Scientist: How does an antibody grip exposed β-strands crowded with acidic side chains, with only a few greasy spots among them? That is the problem posed by this DUF2283 domain-containing protein from the SAR202 cluster.

The target: MKITYDQETDTITIRFKDVLVSESDELQEGMVADFDGEGNIVGLEIFEASKRVTQPQNLIFESKGHPVSGSAAA

The starting Fv: VH: QVQLQQSGTELKKPGASVKISCKATGYDITIFSMEWIKQRPGHGLEWIGEIDPEDDETNYNENFKGKATFTANTSSNTVYMQLSSLTSEDSAVYYCARILGGGHIIYWGQGTLVTVSA VL: DIVMTQSQKFMSTSVGDRVSVTCKASQNVAFHLAWYQEKPGQSPKTLIYSIKQRASGVPDRFTGSASGTDFTLTITNVQSEDLAEYFCQQSVQYPHTFGGGTKLEIK

Computed backbone of the complex, before any changes:
């Protein structure tokens, strides 16, 4: 998963999967989602991001809890 | 300010090769992919392909496979396109262009004129 | 390949007018549609991306819209500096393709 912020265009881009885009839909003003041929989300763009998210240049990623594989904790 | 500065005009003979540079300032080239565009006089614009300088992944238009080769030097913040086995059909202006993660071109280089003549 | 068609190669208008440049895609391009301006002696410049998003520094008189696979760049209150060639492009799938261009003359 790759997340970028371009300050000059004020655009956040999130790429969930590196696959072909089949369709897009504007979920709300300034938020466009990309989907593959099976209807799975593969990307998201947030335009005018400074008006839509808090501090678009500042990403906090926290990984909490145990990884879950199948139905068993190792 | 993001700026893409291309190398200067090239005058070449058929059969030669040429390497065009595209130096970026104002951002790190590993963040966004770079595309290359061909424009011939009286013709429109033609997408040659793109390179992701982070991992050197390339995507070429089928019409340019074997003709164009993209490389990147992240330490100099520069992307290159080499055109091989030049013919008169390769005479054109070539642009580098930086895209957003969604594939939209936002910045264009100033263009590099390549002229191929016997 | 997706074919992008700009049926009018030349258009003429006057300062203060409204003009619309059209572009038709041969199939669905989703929101991956952009407009570029190429003024004489200059490289192309991005005007609009994602159908209707204005690039930085682009005046409000430039707007983008779509109806299915028909796309429109509308210029209101045309100015003399709008003398240029305008290209559409799809970037939904490889190879990315451009329209043939529309040259706008200002009287």
């Amino acid at each position: 998963m790759k997340i970028t912020y371009d300050q000059e265009t004020d655009t956040i881009t999130i790429r969930f999967k590196d696959v072909l885009v089949s369709e897009s839909d504007e979920l709300q003003e300034g938020m466009v989602a990309d989907f593959d041929g099976e209807g799975n989300i593969v990307g998201l763009e947030i335009f005018e991001a400074s008006k839509r998210v808090t501090q678009p240049q500042n990403l906090i990623f926290e990984s909490k809890g145990h990884p879950v594989s199948g139905s068993a904790a190792a | 300010q993001v700026q893409l500065q291309q190398s200067g005009t090239e005058l070449k003979k058929p059969g030669a090769s040429v390497k065009i540079s595209c130096k970026a300032t104002g951002y790190d080239i590993t963040i966004f992919s770079m595309e290359w565009i061909k424009q011939r006089p009286g013709h429109g614009l033609e997408w040659i392909g793109e390179i992701d300088p982070e991992d050197d992944e390339t995507n070429y238009n089928e019409n340019f496979k074997g003709k164009a080769t993209f490389t990147a030097n992240t330490s100099s913040n520069t992307v290159y396109m080499q055109l091989s086995s030049l013919t008169s059909e390769d005479s054109a202006v070539y642009y580098c262009a930086r895209i957003l993660g969604g594939g939209h071109i936002i910045y264009w280089g100033q263009g590099t004129l390549v002229t191929v003549s016997a | 390949d997706i074919v992008m068609t700009q049926s009018q190669k030349f258009m003429s208008t006057s300062v203060g007018d409204r003009v619309s440049v059209t572009c038709k895609a041969s199939q669905n391009v989703a929101f991956h549609l952009a407009w570029y301006q190429e003024k004489p002696g200059q490289s192309p410049k991005t005007l609009i991306y994602s159908i209707k998003q204005r690039a930085s520094g682009v005046p409000d008189r430039f707007t983008g819209s779509a109806s299915g696979t028909d796309f429109t760049l509308t210029i209101t209150n045309v100015q003399s500096e709008d003398l240029a060639e305008y290209f559409c492009q799809q970037s939904v799938q490889y190879p990315h393709t451009f329209g043939g261009g529309t040259k706008l003359e200002i009287k």

Colleague: It has to accommodate charges while covering the nonpolar surface. All structures and outcomes here are computed, not measured. H: and L: mark the heavy and light chains, numbered sequentially along each, and unprefixed residues are the target's. We compare each variant with the incumbent, the best design so far.

Scientist: True or false: L:Y49F would outperform the starting design.

Colleague: True, it is predicted to bind better, and it becomes the incumbent. This framework tyrosine lies against F47 and hydrogen-bonds to T11. Phenylalanine gives up that bond, keeps F47 and adds contact with T9. I infer that the spot prefers a nonpolar ring, since burying a hydroxyl can cost more than its hydrogen bond repays.

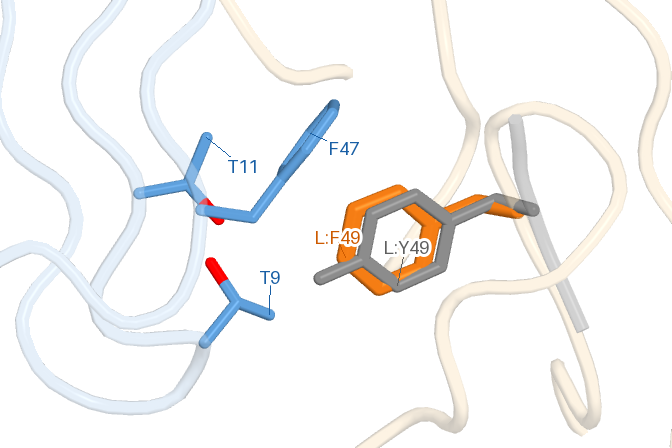
L:Y49F near T9, T11 and F47, with the old side chain gray, the new one orange and target residues blue. In every panel, a dashed line is a polar contact in that particular model; the text follows the consensus of the predictions, so the two can differ.

Scientist: Suppose someone swaps in L:A30H/L:Q53V. Is that an upgrade?

Colleague: No, a predicted downgrade. In CDR-L1, histidine keeps alanine's contacts with E23 and S24 and also reaches V21. In CDR-L2, valine rests on F47 as glutamine does. The contacts don't explain the loss, and either swap could be responsible.

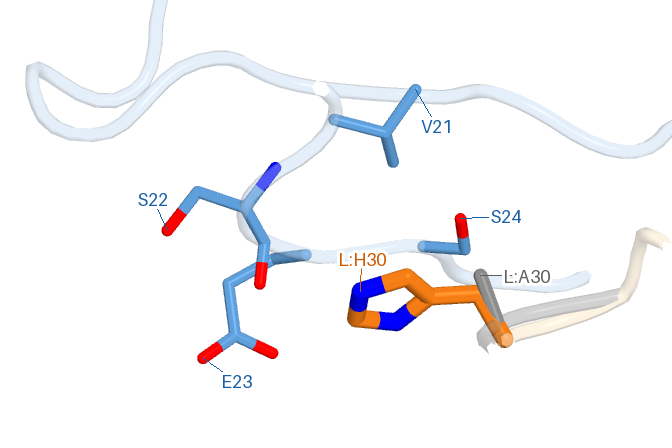
L:A30H beside V21, S22, E23 and S24.

Scientist: Does H:I99T/L:F49Y cost us anything?

Colleague: Yes, predicted binding is lost. Neither residue at H:99 in CDR-H3 touches the target steadily. The restored tyrosine contacts T9 and F47 and regains its bond to T11. That fits the earlier preference for phenylalanine, though the threonine may contribute.

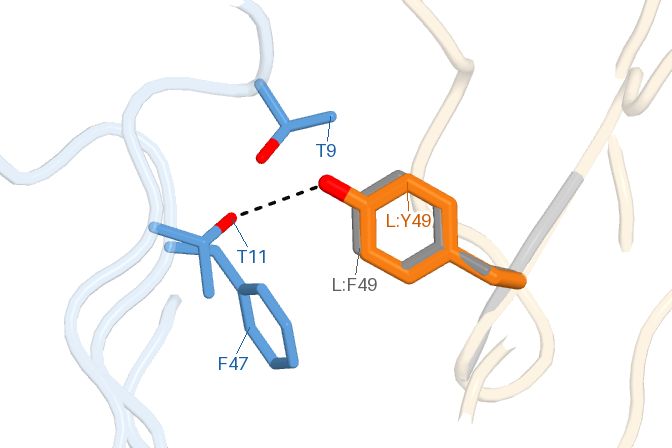
L:F49Y with T9, T11 and F47.

Scientist: Claim: L:S50T/L:V92T and the incumbent bind about equally.

Colleague: False; the variant is predicted to bind far worse, with no reliable placement on the target. In the incumbent, L:S50 sits against F47, and L:V92 in CDR-L3 against V21. Threonine might crowd the first site or make the second too polar, but we can't separate those possibilities.

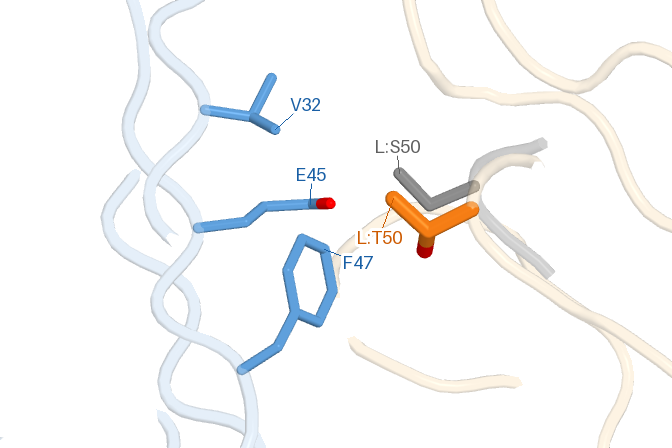
L:S50T near V32, E45 and F47.

Scientist: True or false: H:Y107N/L:S50L would beat the incumbent.

Colleague: False, it is expected to underperform. At the end of CDR-H3, asparagine keeps tyrosine's hydrogen bond to E8 without the ring's packing, and H:R98 gains a salt bridge to E8. Leucine leans on E45 instead of F47. Meanwhile, L:F49 loses F47 and H:H104 loses its hydrogen bond to E45, so leucine's bulk may be disturbing its neighbors.

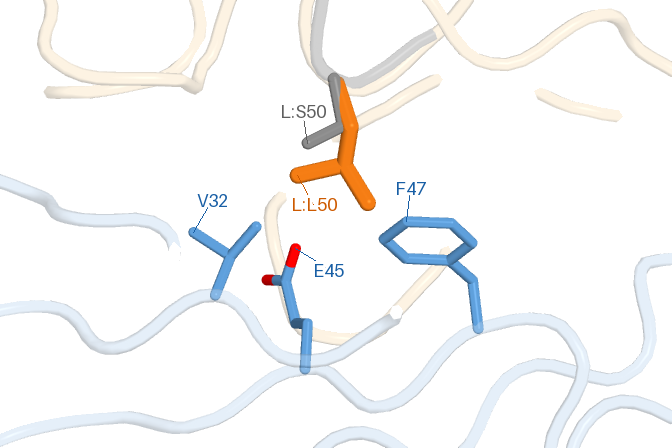
L:S50L with V32, E45 and F47.

Scientist: Would H:I31T alone be an upgrade?

Colleague: No, the prediction is a downgrade. This CDR-H1 isoleucine hydrogen-bonds to K2 through the backbone, whereas threonine only grazes K2 and T4. The larger nonpolar side chain may help seat the loop where that bond can form.

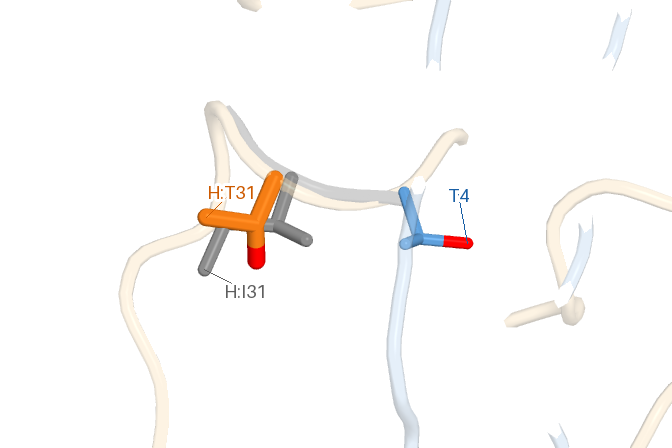
H:I31T next to T4.

Scientist: Is there a price for H:R98L/H:Y107F?

Colleague: Yes, a large predicted loss, and no dependable pose emerges. Leucine cannot make the CDR-H3 arginine's salt bridge to D6, and phenylalanine lacks the hydroxyl for bonding to E8. Leaving both carboxylates without these partners is a plausible cause.

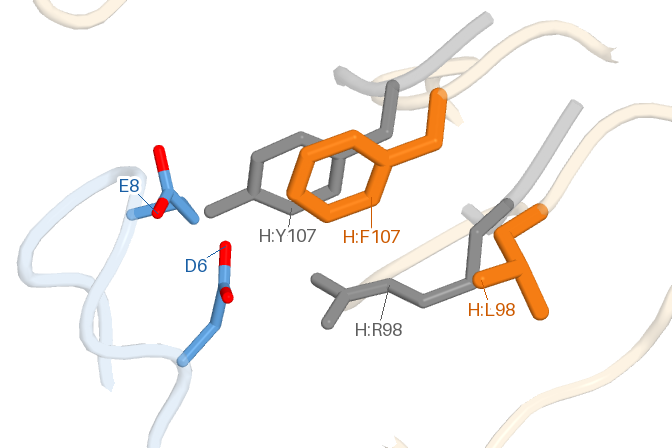
H:R98L/H:Y107F near D6 and E8.

Scientist: Claim: H:T30S/H:L100H binds about as well as the incumbent.

Colleague: False; modelled binding is worse. Serine loses threonine's faint touch on K2. In CDR-H3, histidine keeps leucine's packing against D6 and T11 and adds a hydrogen bond to E45, but H:H104 loses its own bond there. E45 may simply be trading partners while a more polar side chain gets buried.

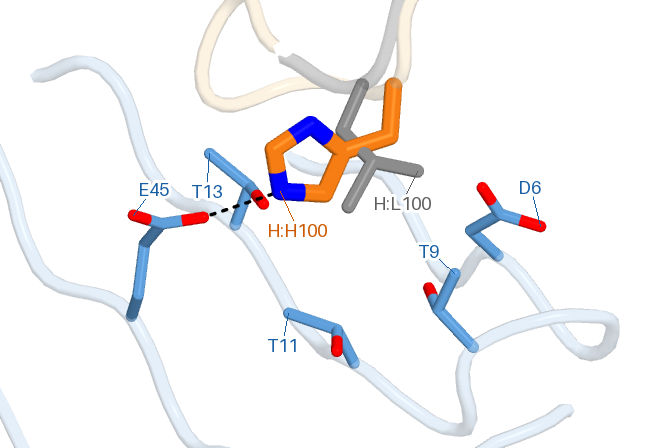
H:L100H among D6, T9, T11, T13 and E45.

Scientist: True or false: L:F49H would outperform the incumbent.

Colleague: False, it is predicted to do far worse, with no convincing bound arrangement. Phenylalanine covers T9 and F47, and histidine offers a smaller, more polar ring. Together with the tyrosine result, this suggests that the patch rewards hydrophobicity, beyond merely having a ring.

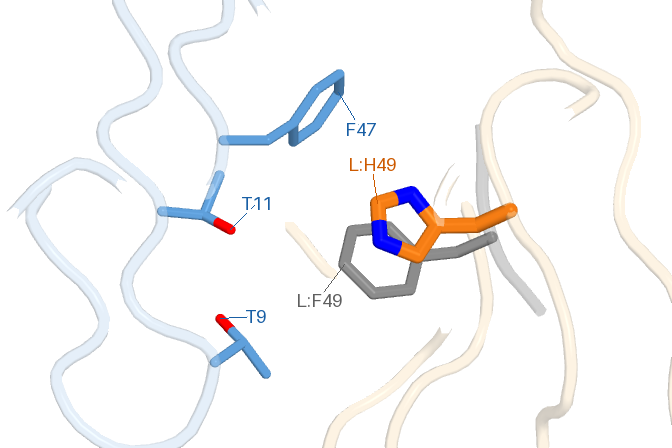
L:F49H near T9, T11 and F47.

Scientist: Suppose we take H:F32K/L:N28R. An upgrade?

Colleague: No, a steep predicted downgrade that leaves the docking uncertain. In the incumbent's CDR-H1, H:F32 lies over T4 and D6, while L:N28 in CDR-L1 hydrogen-bonds to E23 and the S22 backbone. Positive charge sounds suitable for an acidic target, but long, flexible side chains may reproduce neither the flat packing nor the short polar links.

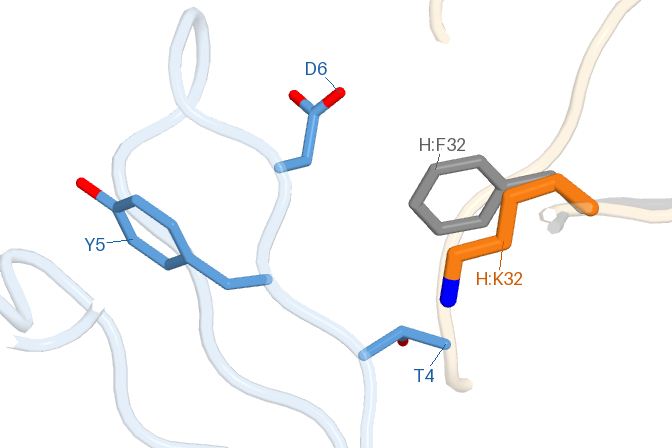
H:F32K near T4, Y5 and D6, with the variant laid onto the earlier design's pose.

Scientist: Does H:G101E/H:H104Y cost us binding?

Colleague: Yes, according to the prediction. Both sit in CDR-H3. Glycine only brushes T4, T13 and R15, while glutamate forms a salt bridge with K2 and contacts T13. Tyrosine, however, loses histidine's bond to E45 and finds no steady partner. That loss may outweigh the new bridge, or the loop may need glycine's flexibility.

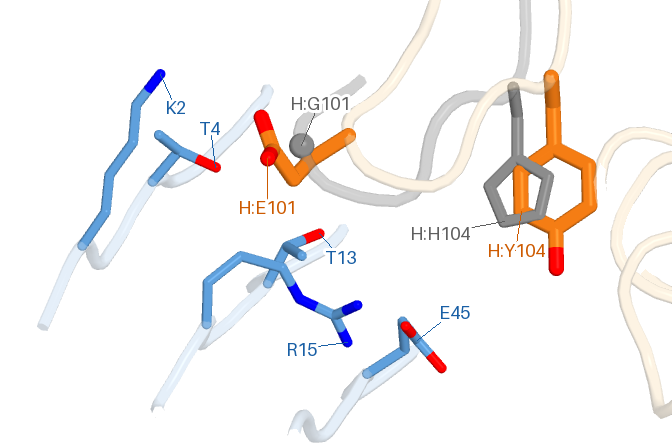
H:G101E/H:H104Y with K2, T4, T13, R15 and E45.

Scientist: Claim: H:R98A and the incumbent bind about equally.

Colleague: False; predicted binding is far worse, and no trustworthy pose remains. This swap isolates the arginine. Alanine cannot form the salt bridge to D6, which suggests that the bridge helps anchor the complex, though arginine might also support the loop's shape.

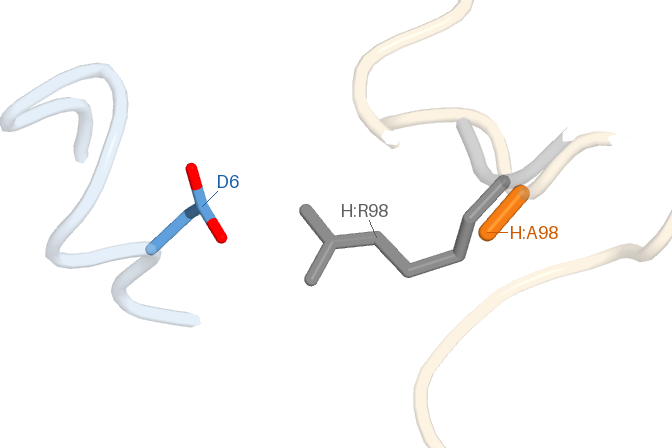
H:R98A beside D6.

Scientist: True or false: H:F32V/L:F31Y would beat the incumbent.

Colleague: False, it underperforms in the prediction. Valine gives up the ring's contacts with T4 and D6 and merely skims K2. In CDR-L1, tyrosine keeps S24, D25 and V32 and adds E26. H:H104 also loses its bond to E45. I suspect the lost heavy-chain packing, but neither swap is isolated.

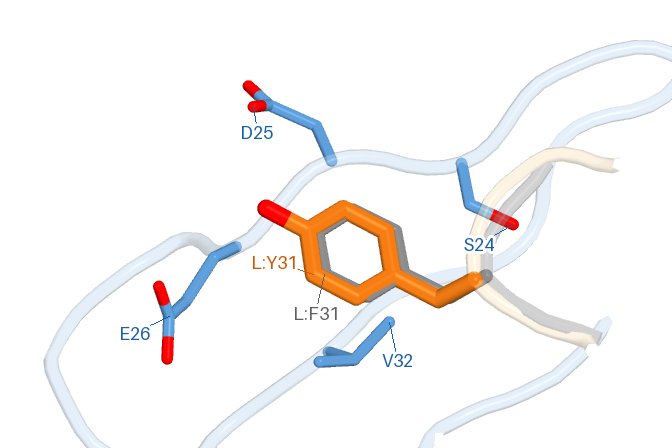
L:F31Y against S24, D25, E26 and V32.

Scientist: Suppose someone swaps in L:A30G/L:V92I. Is that an upgrade?

Colleague: Yes, a predicted upgrade, and both swaps enter the incumbent. Glycine sheds alanine's packing on E23 and S24, leaving a light touch on S24, while neighboring L:F31 exchanges its packing against S24 for a backbone hydrogen bond. Isoleucine keeps valine's contact with V21. Glycine may let the loop settle against the strand, and isoleucine may cover V21 better, but the credit belongs to the pair.

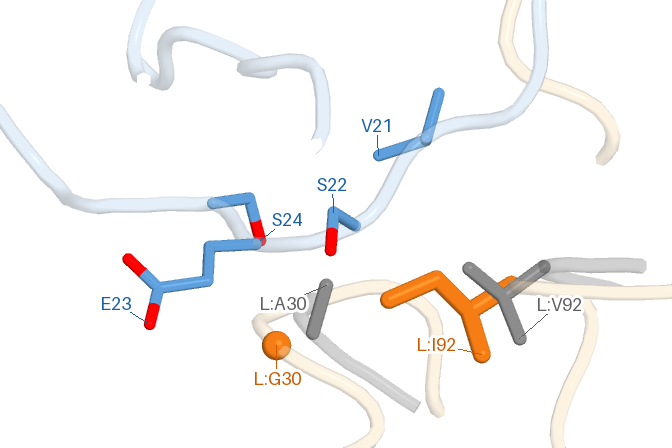
L:A30G/L:V92I near V21, S22, E23 and S24.

Scientist: Do we lose anything with H:H104N/L:Q53L?

Colleague: Yes, a great deal of predicted binding, along with any well-defined pose. In the incumbent, H:H104 bonds to E45 and L:Q53 rests on F47. Asparagine may be too short to replace histidine, or branched leucine may fit poorly despite its greasy neighbor.

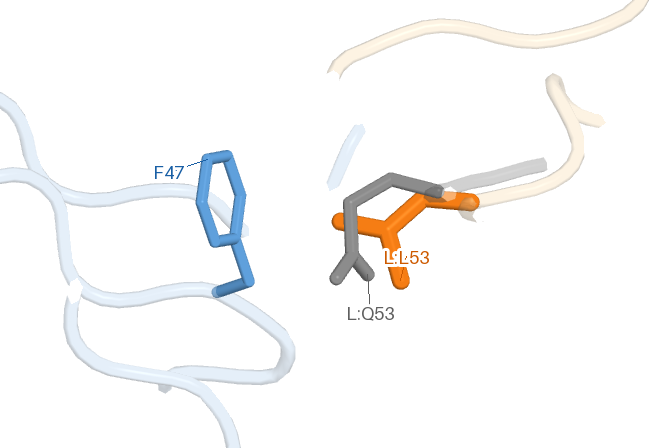
L:Q53L beside F47.

Scientist: Claim: H:R98D/L:S50F is about equal to the incumbent.

Colleague: False; it is expected to bind worse. Aspartate loses the D6 bridge and has no steady contact. Phenylalanine extends serine's contact with F47 to V32 and E45, but H:F32 loses D6 and H:H104 loses its E45 bond. A pose survives here, unlike with H:R98A, so the bridge isn't strictly required. Perhaps the added ring partly compensates.

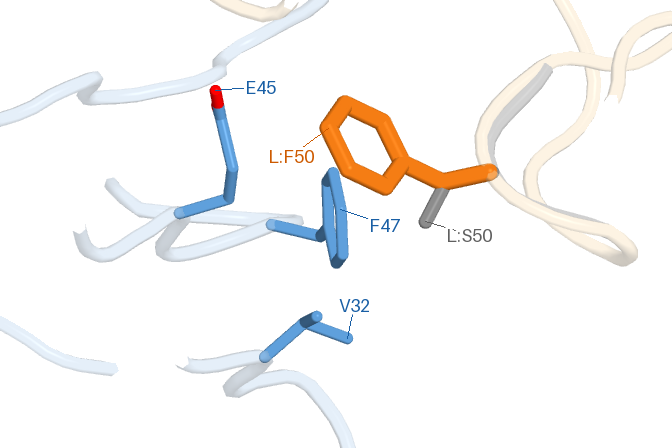
L:S50F with V32, E45 and F47.

Scientist: True or false: H:Y107N/L:S56H would outperform the incumbent.

Colleague: True, it is predicted to bind better, and we keep both swaps. Asparagine again preserves the hydrogen bond to E8 without tyrosine's packing, and H:R98 again gains a bridge to E8. The smaller residue may make room for that pairing. In CDR-L2, histidine only grazes E8, as serine does. This points toward L:S50L as the earlier trouble, though H:Y107N never appears alone.

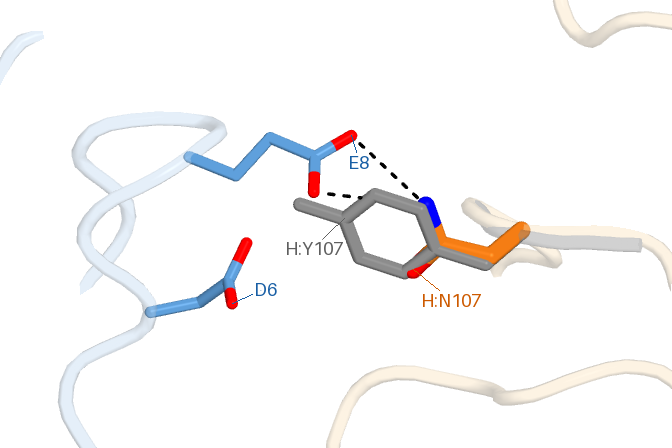
H:Y107N near D6 and E8.

Scientist: Which design comes out best overall?

Colleague: That one, carrying H:Y107N/L:A30G/L:Y49F/L:S56H/L:V92I. It is predicted to bind far better than the start, with a confidently modelled interface.

Its sequence: VH: QVQLQQSGTELKKPGASVKISCKATGYDITIFSMEWIKQRPGHGLEWIGEIDPEDDETNYNENFKGKATFTANTSSNTVYMQLSSLTSEDSAVYYCARILGGGHIINWGQGTLVTVSA VL: DIVMTQSQKFMSTSVGDRVSVTCKASQNVGFHLAWYQEKPGQSPKTLIFSIKQRAHGVPDRFTGSASGTDFTLTITNVQSEDLAEYFCQQSIQYPHTFGGGTKLEIK

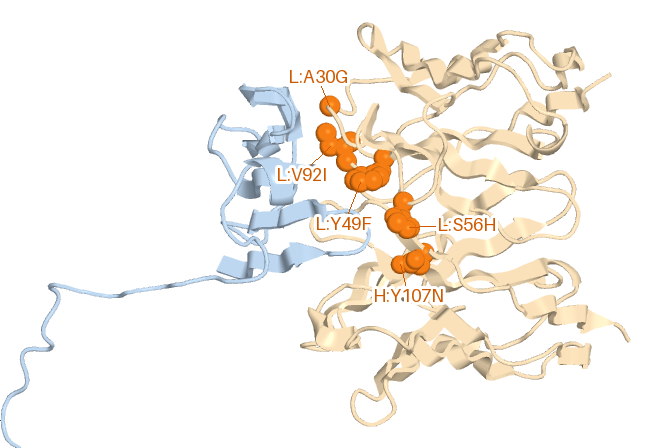
The whole final complex, with the target pale blue, the binder pale orange and side chains that differ from the start as orange spheres.

Scientist: So what does this target want from a binder?

Colleague: The predictions favor well-placed partners for its acids. That means arginine at H:98 for D6 and E8, a compact hydrogen-bond donor at H:107 for E8, and histidine at H:104 for E45. The best design also keeps L:H32 bonded to D34, L:K52 paired with E26 and E29, and H:E54 paired with K2, though no variant tests those.

They also favor nonpolar cover: phenylalanine at L:49 over T9 and F47, and isoleucine at H:31, whose backbone meets K2. With less certainty, because the evidence comes from paired swaps, they favor phenylalanine at H:32 over T4 and D6, leucine at H:100 over D6 and T11, and isoleucine at L:92 against V21. The same caution applies to keeping L:30 and L:50 small and L:53 a glutamine.

Avoid polar rings at L:49, removing the arginine at H:98, and displacing H:H104 from E45. Several variants add a contact or a positive charge and still lose predicted binding, so weigh each addition against what it disturbs.